Changes at an Antibody Interface with a Lokiarchaeal Roadblock Protein

The target was the Roadblock/LAMTOR2 domain-containing protein from Candidatus Lokiarchaeota archaeon.

Target sequence: MRDRLISHSQVSYFLNKVIQNFPNFAAGVVADKNGFPLASKITHNFPYREQDLALEAIADERNFIPSSQYVKVKRSLNQNGTIKLLLILHKPNQYVNGFKKLKNIIRRQILF
Starting binder, an antibody Fv with VH and VL each numbered sequentially from 1: VH: QVQLQESGAELVRPGASVKLSCKASGYSLDIAYYNWVKQRPGQGLEWIGNIRQYNGKTNYNQKFKDKATLTVDKSSNTAYIQLSSPTSEDSAVYYCTRNTFLFEYWGQGTTLTVSA VL: DIQLTQSPALMSASPGEKVTMTCSASSSVRFIYWYQQKPRSSPKPWIYLTSKLDSGVPARFSGSGSGTSYSLTISSMEAEDAATYYCQQFYNGRITFGGGTKLELK

Predicted starting complex, target first:
Amino acid sequence: MRDRLISHSQVSYFLNKVIQNFPNFAAGVVADKNGFPLASKITHNFPYREQDLALEAIADERNFIPSSQYVKVKRSLNQNGTIKLLLILHKPNQYVNGFKKLKNIIRRQILF
Amino acid sequence: QVQLQESGAELVRPGASVKLSCKASGYSLDIAYYNWVKQRPGQGLEWIGNIRQYNGKTNYNQKFKDKATLTVDKSSNTAYIQLSSPTSEDSAVYYCTRNTFLFEYWGQGTTLTVSA
Amino acid sequence: DIQLTQSPALMSASPGEKVTMTCSASSSVRFIYWYQQKPRSSPKPWIYLTSKLDSGVPARFSGSGSGTSYSLTISSMEAEDAATYYCQQFYNGRITFGGGTKLELK
């Protein structure tokens, strides 16, 4: 049996660790290959909902969430690409050093 | 692998409340949704509603809002649908599914017959 | 809620024929999902995210569309493809099924 026991708390904790590295964070989601949201975090003023994030995370095409206002960061969290991370960041006018930390967090995690 | 085991066929009189169950086995994912889907004989699929396991949040098809009540027992990985005041229109097969959008896992269906 | 209308409700095809069935939405949707159901069986996931085949689905199946107009196509009918096909959409936690297209072997 290769099924994993994954709780909402575990996925949320992972997402919060990622978010801590991005002061310009607007919204984020962990989603499965079908667009089902496993966990999300959305700032008060962000105008899109969890489902919009989940579908954006797995879409090959863009524009469920307009990219002109945001930086979109998409990452696969497992080798076969069935679990996706989407971060939506406000466009900064300064360097943000979170991407190296993101790479390390994804590499070291054992949830997915 | 997740398997969904629905409760057995039911024969009820009109007005007698009925509660159907759907137990998930194989592993526990509290982030899952359970959906319930109705299918009358020879008819298509109707979505009744869903419930998210970890927080109990529900969404209902407006048609079923006053008919169906969805609950979940986290400790047993079992979802329930309770049908109030059944009529012959409620005679159908009731499917449970898990991990919404695509309905990745479907139960075998529970036949409910409401006698005349 | 968004309404999905499938056409035709009933169709027949001989082995080897190309089959196309449609799913029209009352307003724009992002993705359509397709299910196959054979008699006395629960529906099976078939096509997800409009065009992606679920595991084990034969390559002769395809899905396409955008906005309000979507289709499922079988490039060459086989006997095992006789079934009822349902389209489905998801928006804001709410789900709608189409009325189904019953495909029979001629």

The structures and binding effects discussed here were all computed; none was measured in a laboratory.

1. The first variant carried VH p.Arg52Trp, in CDR-H2. Arg52 had formed a salt bridge with target Glu50. The change was expected to lower affinity for the target, so the starting binder remained the incumbent. Trp52 could not be placed with confidence, which leaves its contacts unknown. A likely reason for the drop is charge: neutral Trp cannot pair with Glu50 as Arg did.

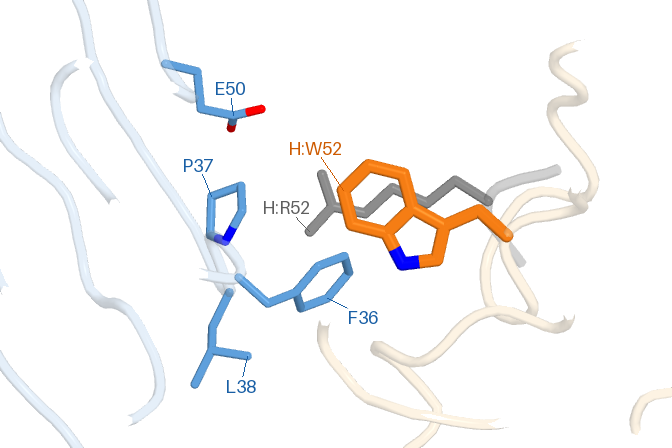
VH p.Arg52Trp, with the old side chain in gray, the new one in orange and target residues Phe36, Pro37, Leu38 and Glu50 in blue. The close-ups each come from a single predicted structure, whose polar contacts are dashed; some don't hold up in repeat predictions, and the text doesn't count them.

2. Next came VH p.Ser28Thr + p.Leu29Thr, neighbors in CDR-H1. Ser28 had only grazed target Arg4, Leu5 and Ile6, while Leu29 lay against Ile6. Swapping in both was predicted to leave the binder far stronger, and the pair was carried forward as the new incumbent. Thr28 now brushed Leu5, and the side chain of Thr29 hydrogen-bonded to the backbone of Ile6, which Leu could not do. The pose also shifted: VH Ile31 gained packing on Ile6 and Ser7, and VH Tyr33 gained a hydrogen bond to Glu50. The new polar contact probably helped, but the two changes were not tested apart here.

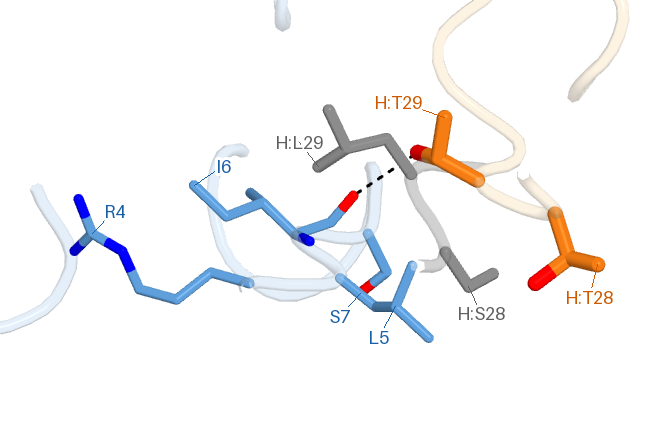
VH p.Ser28Thr + p.Leu29Thr, with target residues Arg4, Leu5, Ile6 and Ser7.

3. The third variant carried VH p.Tyr54Leu, in CDR-H2. Tyr54 had both hydrogen-bonded to target His8 and packed against it. This binder was predicted to underperform the incumbent by a wide margin, and the change was dropped. Leu54 still packed against His8, but a hydrocarbon side chain offers neither the hydrogen bond nor the aromatic ring, which probably cost binding. The pose moved as well, and the hydrogen bond from VH Tyr33 to Glu50 was lost.

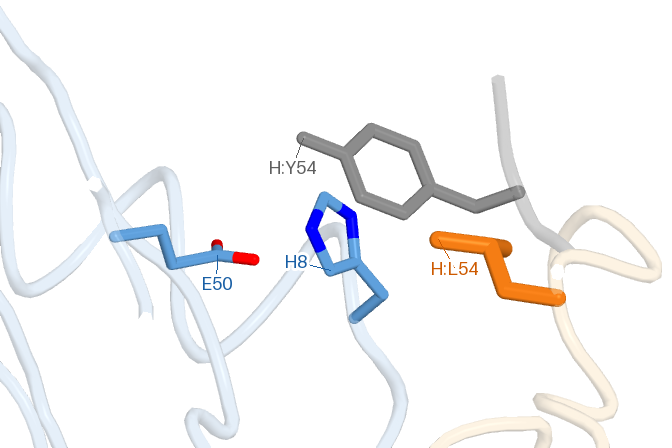
VH p.Tyr54Leu, with target residues His8 and Glu50.

4. Then came VH p.Asn55Asp + p.Phe103Asp, one in CDR-H2 and one in CDR-H3. Neither original residue had a lasting contact with the target. The predicted affinity conferred by the pair about equaled that of the incumbent, which was kept. Neither Asp gained a firm contact, so the added negative charge probably had little to act on. The pose did shift, and VH Tyr33 lost its hydrogen bond to Glu50; the contacts do not explain why that carried no visible penalty.

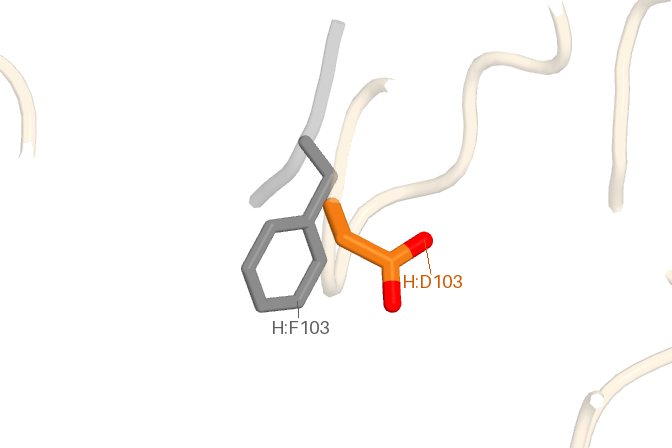
VH p.Phe103Asp, with no target residue close enough to be drawn.

5. The fifth variant carried VH p.Tyr33Arg, in CDR-H1. Tyr33 had packed against target Phe36 and Gln51 and hydrogen-bonded to Glu50. Scored by prediction, the verdict was detrimental, and the incumbent stood. Arg33 kept only the packing on Phe36. Its positive charge might have suited Glu50, yet no contact between them appeared. The likely loss is Tyr's combination of an aromatic ring and a hydroxyl, which Arg does not supply.

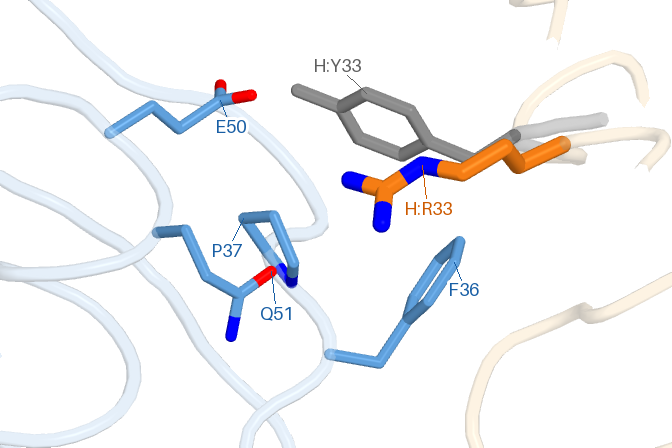
VH p.Tyr33Arg, with target residues Phe36, Pro37, Glu50 and Gln51.

6. Next, VH p.Asp30Gly + p.Tyr54Met changed two residues that met at target His8. Asp30, in CDR-H1, had packed against His8 and hydrogen-bonded to its backbone; Tyr54 had packed against it and hydrogen-bonded to it too. What the pair did to predicted binding, relative to the incumbent, was reduce it greatly, and neither change was kept. The model gave no trustworthy placement for either new residue. Gly has no side chain and Met has no aromatic ring, so much of the grip on His8 was probably lost, though the two effects cannot be separated.

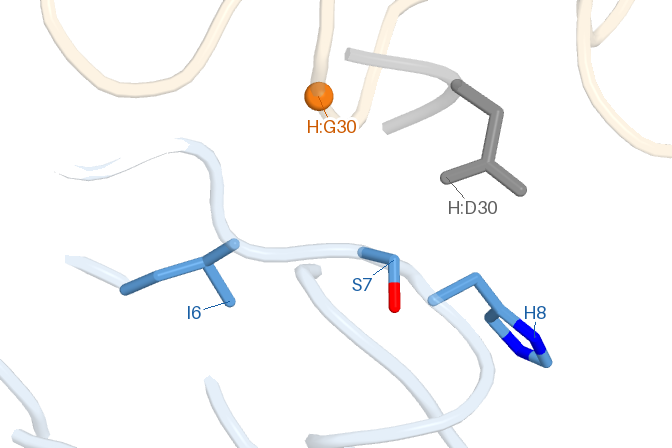
VH p.Asp30Gly, the variant laid onto the earlier design's pose, with target residues Ile6, Ser7 and His8.

7. VH p.Tyr33Gly returned to the CDR-H1 position that had contacted target Phe36, Gln51 and Glu50. The change was expected to lower affinity for the target, and the incumbent was retained. Gly33 held no lasting contact with the target. With no side chain, it could replace neither the packing nor the hydrogen bond, which probably accounts for the loss.

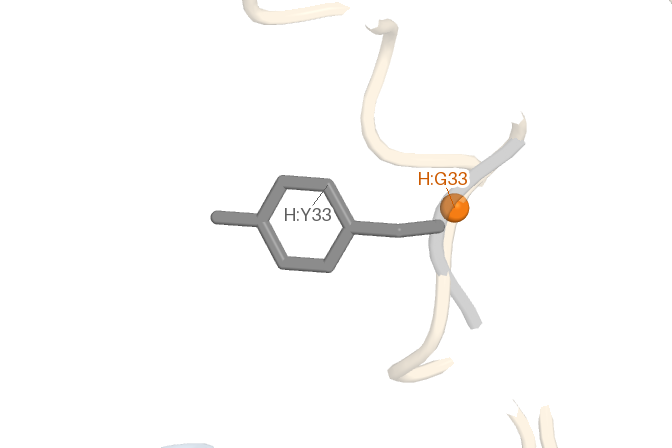
VH p.Tyr33Gly, the old binder laid onto the new pose, with no target residue close enough to be drawn.

8. The eighth variant moved to the light chain with VL p.Gly93Ser, in CDR-L3. Gly93 had made only glancing contact with target Arg49, Gln51 and Asp52. Swapping in Ser was predicted to leave the binder about equally good, so the change was not adopted. Ser93 touched Arg49 and Asp52 just as lightly. A small polar side chain probably altered too little at this spot to matter.

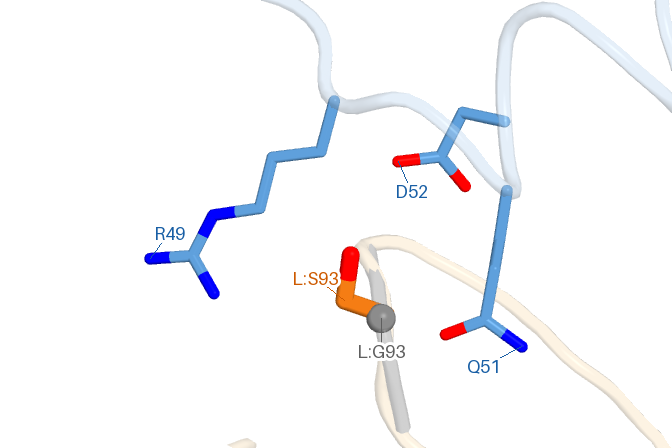
VL p.Gly93Ser, with target residues Arg49, Gln51 and Asp52.

9. VH p.Tyr54Gln + p.Thr100Tyr paired a CDR-H2 change with one in CDR-H3. Tyr54 had its packing and hydrogen bond at target His8, while Thr100 had merely skimmed Phe36. This binder was predicted to fall far short of the incumbent, which stayed in place. Tyr100 did pack against Phe36, and Gln54 still packed against His8, but without a hydrogen bond. The pose shifted, and VH Tyr33 lost its bond to Glu50. Losing the aromatic ring at 54 may have hurt, though the pairing leaves the blame unsettled.

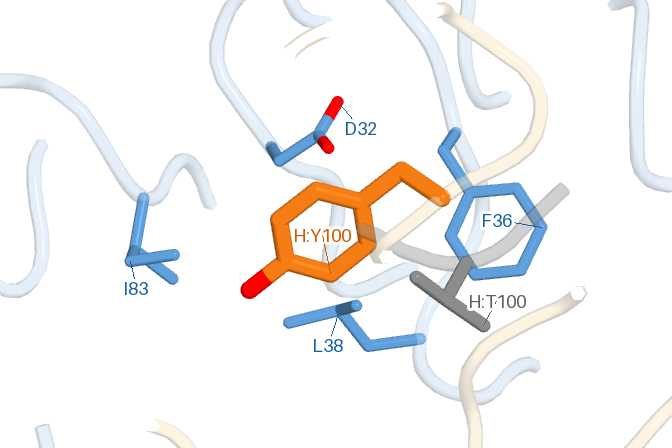
VH p.Thr100Tyr, with target residues Asp32, Phe36, Leu38 and Ile83.

10. VH p.Arg52Asp + p.Tyr54Gln changed two CDR-H2 residues. Arg52 had a salt bridge with target Glu50 and hydrogen bonds to the backbones of Pro37 and Leu38; Tyr54 had His8. The predicted affinity conferred by the pair trailed that of the incumbent by a wide margin, and both changes were set aside. Neither new residue could be placed reliably. Asp carries the same negative charge as Glu50, so repulsion probably replaced attraction there, but the share owed to each change is unknown.

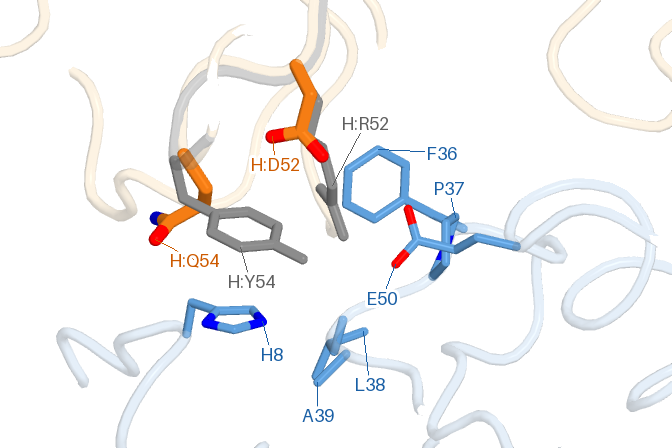
VH p.Arg52Asp + p.Tyr54Gln, the variant laid onto the earlier design's pose, with target residues His8, Phe36, Pro37, Leu38, Ala39 and Glu50.

11. The next variant carried VH p.Leu102Arg, in CDR-H3. Leu102 had only brushed target Asp32. Scored by prediction, the verdict was detrimental, and the incumbent held. Arg102 skimmed Met1, Asp3 and Asp32. A positive charge near two acidic residues might have been expected to help, but no salt bridge formed. Elsewhere, VH Asn59 lost its hydrogen bond to Arg49, and the backbone of VL Asn92 lost one to Asp52; these losses may have contributed.

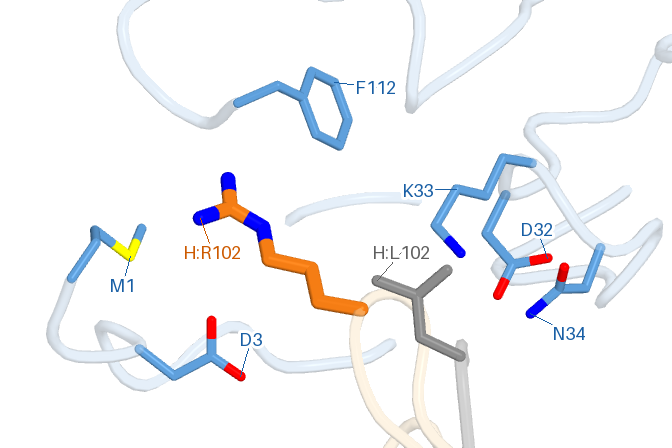
VH p.Leu102Arg, with target residues Met1, Asp3, Asp32, Lys33, Asn34 and Phe112.

12. VL p.Leu49Phe was a CDR-L2 change. Leu49 had packed against target Asn34 and Ile58. What Phe did to predicted binding, relative to the incumbent, was reduce it, and Leu49 was kept. Phe49 held both contacts and added Lys33, so the local picture does not explain the drop. The bulkier ring may have disturbed the fit: on the heavy chain, Tyr33 lost its hydrogen bond to Glu50 and Asn59 lost its bond to Arg49.

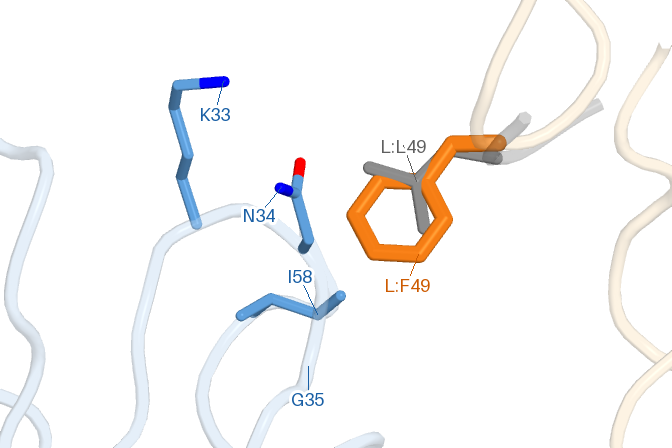
VL p.Leu49Phe, with target residues Lys33, Asn34, Gly35 and Ile58.

13. VH p.Tyr33Phe kept the aromatic ring at 33 and removed only the hydroxyl, the group Tyr33 needed for its hydrogen bond to target Glu50. The change was expected to lower affinity for the target, and Tyr33 stayed in the incumbent. Phe33 still packed against Phe36 but no longer against Gln51, and the bond to Glu50 was gone. The ring alone was apparently not enough.

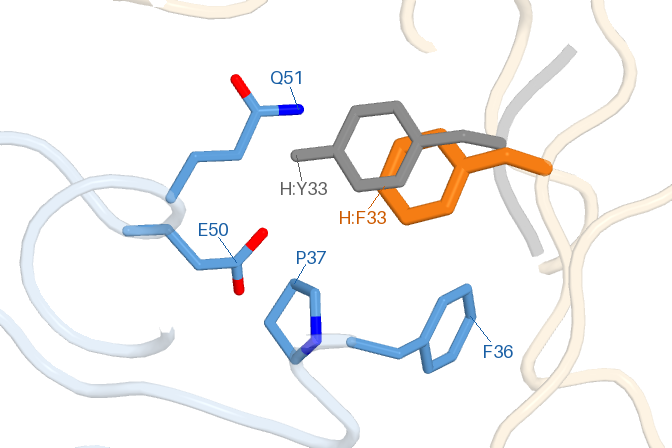
VH p.Tyr33Phe, with target residues Phe36, Pro37, Glu50 and Gln51.

14. VH p.Phe101Ala trimmed a CDR-H3 residue that had packed against target Met1, Asp32 and Phe36. Swapping in Ala was predicted to leave a far weaker binder, and the incumbent was unchanged. Ala101 touched only Leu38, and the pose shifted. Its small side chain probably covered too little of this greasy patch.

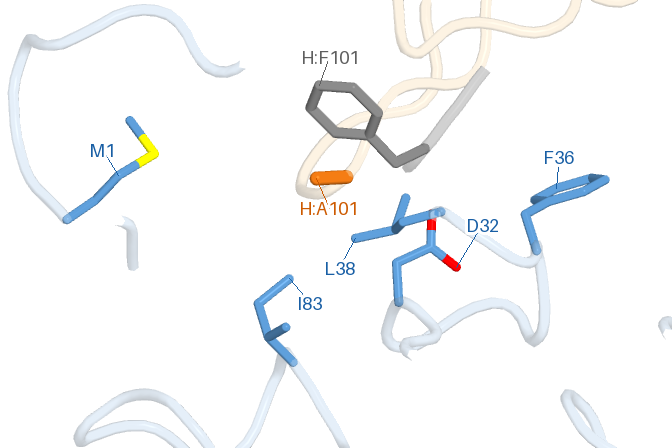
VH p.Phe101Ala, with target residues Met1, Asp32, Phe36, Leu38 and Ile83.

15. VH p.Thr29Ser revisited CDR-H1, where the side chain of Thr29 hydrogen-bonded to the backbone of target Ile6. This binder was predicted to match the incumbent, and Thr29 was retained. Ser29 made the same hydrogen bond. Both residues carry a hydroxyl, which is probably why the exchange cost so little.

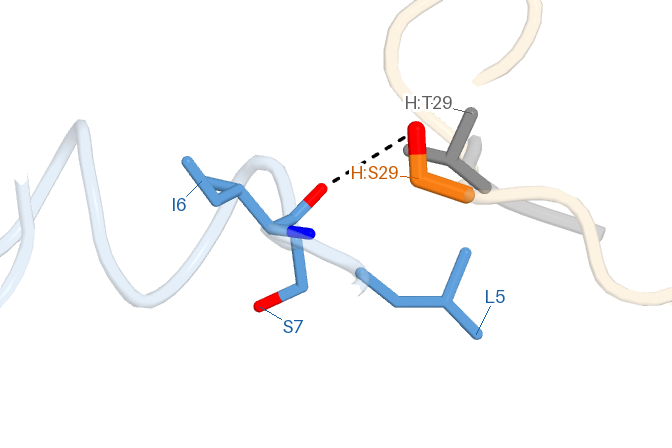
VH p.Thr29Ser, with target residues Leu5, Ile6 and Ser7.

16. VH p.Thr100Pro altered the CDR-H3 residue that had just reached target Phe36. The predicted affinity it conferred trailed that of the incumbent, so it went no further. Pro100 actually packed against Asp32 and Leu38. The pose shifted, however: VH Ile31 lost its packing on Ile6 and Phe36, and VH Tyr33 its bond to Glu50. Those losses may outweigh the local gain, but the contacts do not settle it.

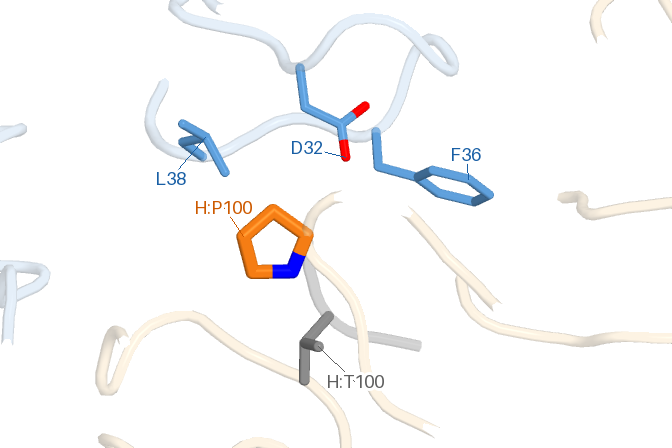
VH p.Thr100Pro, with target residues Asp32, Phe36 and Leu38.

17. VL p.Phe90Leu changed a CDR-L3 residue that had packed against target Gln51 and Leu55. Scored by prediction, the verdict was beneficial, and Leu90 joined the two Thr residues in a new incumbent. Leu90 packed against the same two residues. It is smaller than Phe and still hydrophobic, which may suit the site, but the unchanged contacts do not explain the gain.

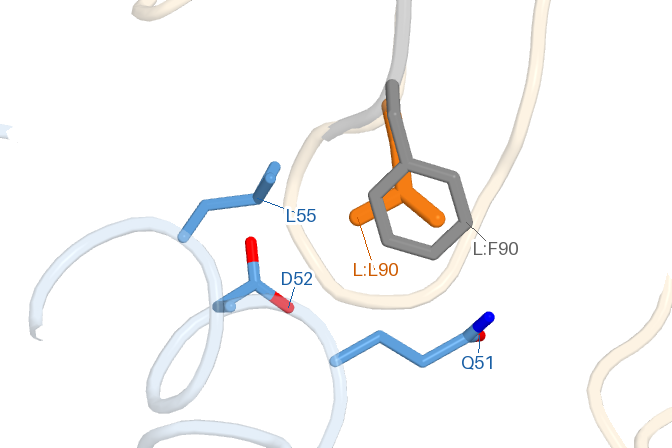
VL p.Phe90Leu, with target residues Gln51, Asp52 and Leu55.

18. The last variant carried VH p.Phe101Leu + p.Leu102Ala, in CDR-H3. Phe101 now packed against target Asp32 and Leu38, while Leu102 had no firm contact. What the pair did to predicted binding, relative to the incumbent, was essentially nothing, and it was not adopted. Leu101 packed against Met1, Phe36 and Leu38, and Ala102 grazed Asp32 and Asn34. Leu is probably large and greasy enough to stand in for Phe here.

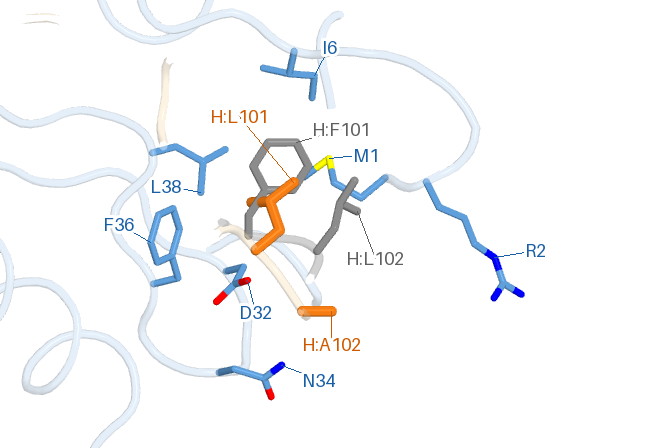
VH p.Phe101Leu + p.Leu102Ala, with target residues Met1, Arg2, Ile6, Asp32, Asn34, Phe36 and Leu38.

The best design overall was therefore the starting binder with VH p.Ser28Thr + p.Leu29Thr and VL p.Phe90Leu, predicted to bind far better than the start.

Final binder, VH and VL: VH: QVQLQESGAELVRPGASVKLSCKASGYTTDIAYYNWVKQRPGQGLEWIGNIRQYNGKTNYNQKFKDKATLTVDKSSNTAYIQLSSPTSEDSAVYYCTRNTFLFEYWGQGTTLTVSA VL: DIQLTQSPALMSASPGEKVTMTCSASSSVRFIYWYQQKPRSSPKPWIYLTSKLDSGVPARFSGSGSGTSYSLTISSMEAEDAATYYCQQLYNGRITFGGGTKLELK

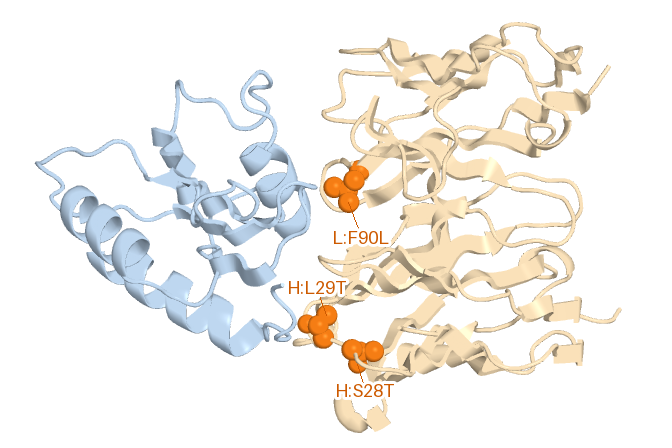
The whole final complex, with the target in pale blue, the binder in pale orange and the side chains that differ from the start as orange spheres.

What did this target want from a binder? The predictions favored a heavy chain that carried most of the polar grip. At VH 33 they favored Tyr, with ring and hydroxyl together, against Phe36, Gln51 and Glu50; Phe, Arg and Gly all fell short. At VH 54 they favored Tyr against His8. Leu alone was much worse, and Met and Gln fared badly too, though only in combinations. At VH 52 they favored a positive charge facing Glu50: Trp was worse, and Asp was far worse alongside a second change. Asp at VH 30 also looked worth keeping for its contacts with His8, but it was never tested alone.

At VH 29 a small hydroxyl residue, Thr or Ser, served the backbone of Ile6. How much of the early gain belonged to Thr28 remains open. At VH 101 the target favored a large hydrophobic side chain; Leu held up beside a second change, while Ala failed. On the light chain, Leu was favored over Phe at both 49 and 90, near Ile58 and Leu55.

The things to avoid were lost charge at 52, lost aromaticity at 54, and Arg at VH 102 or Pro at VH 100, even where new contacts seemed to form. VH 55, VH 103 and VL 93 tolerated the changes tried, so they offered freedom but, so far, no predicted gain.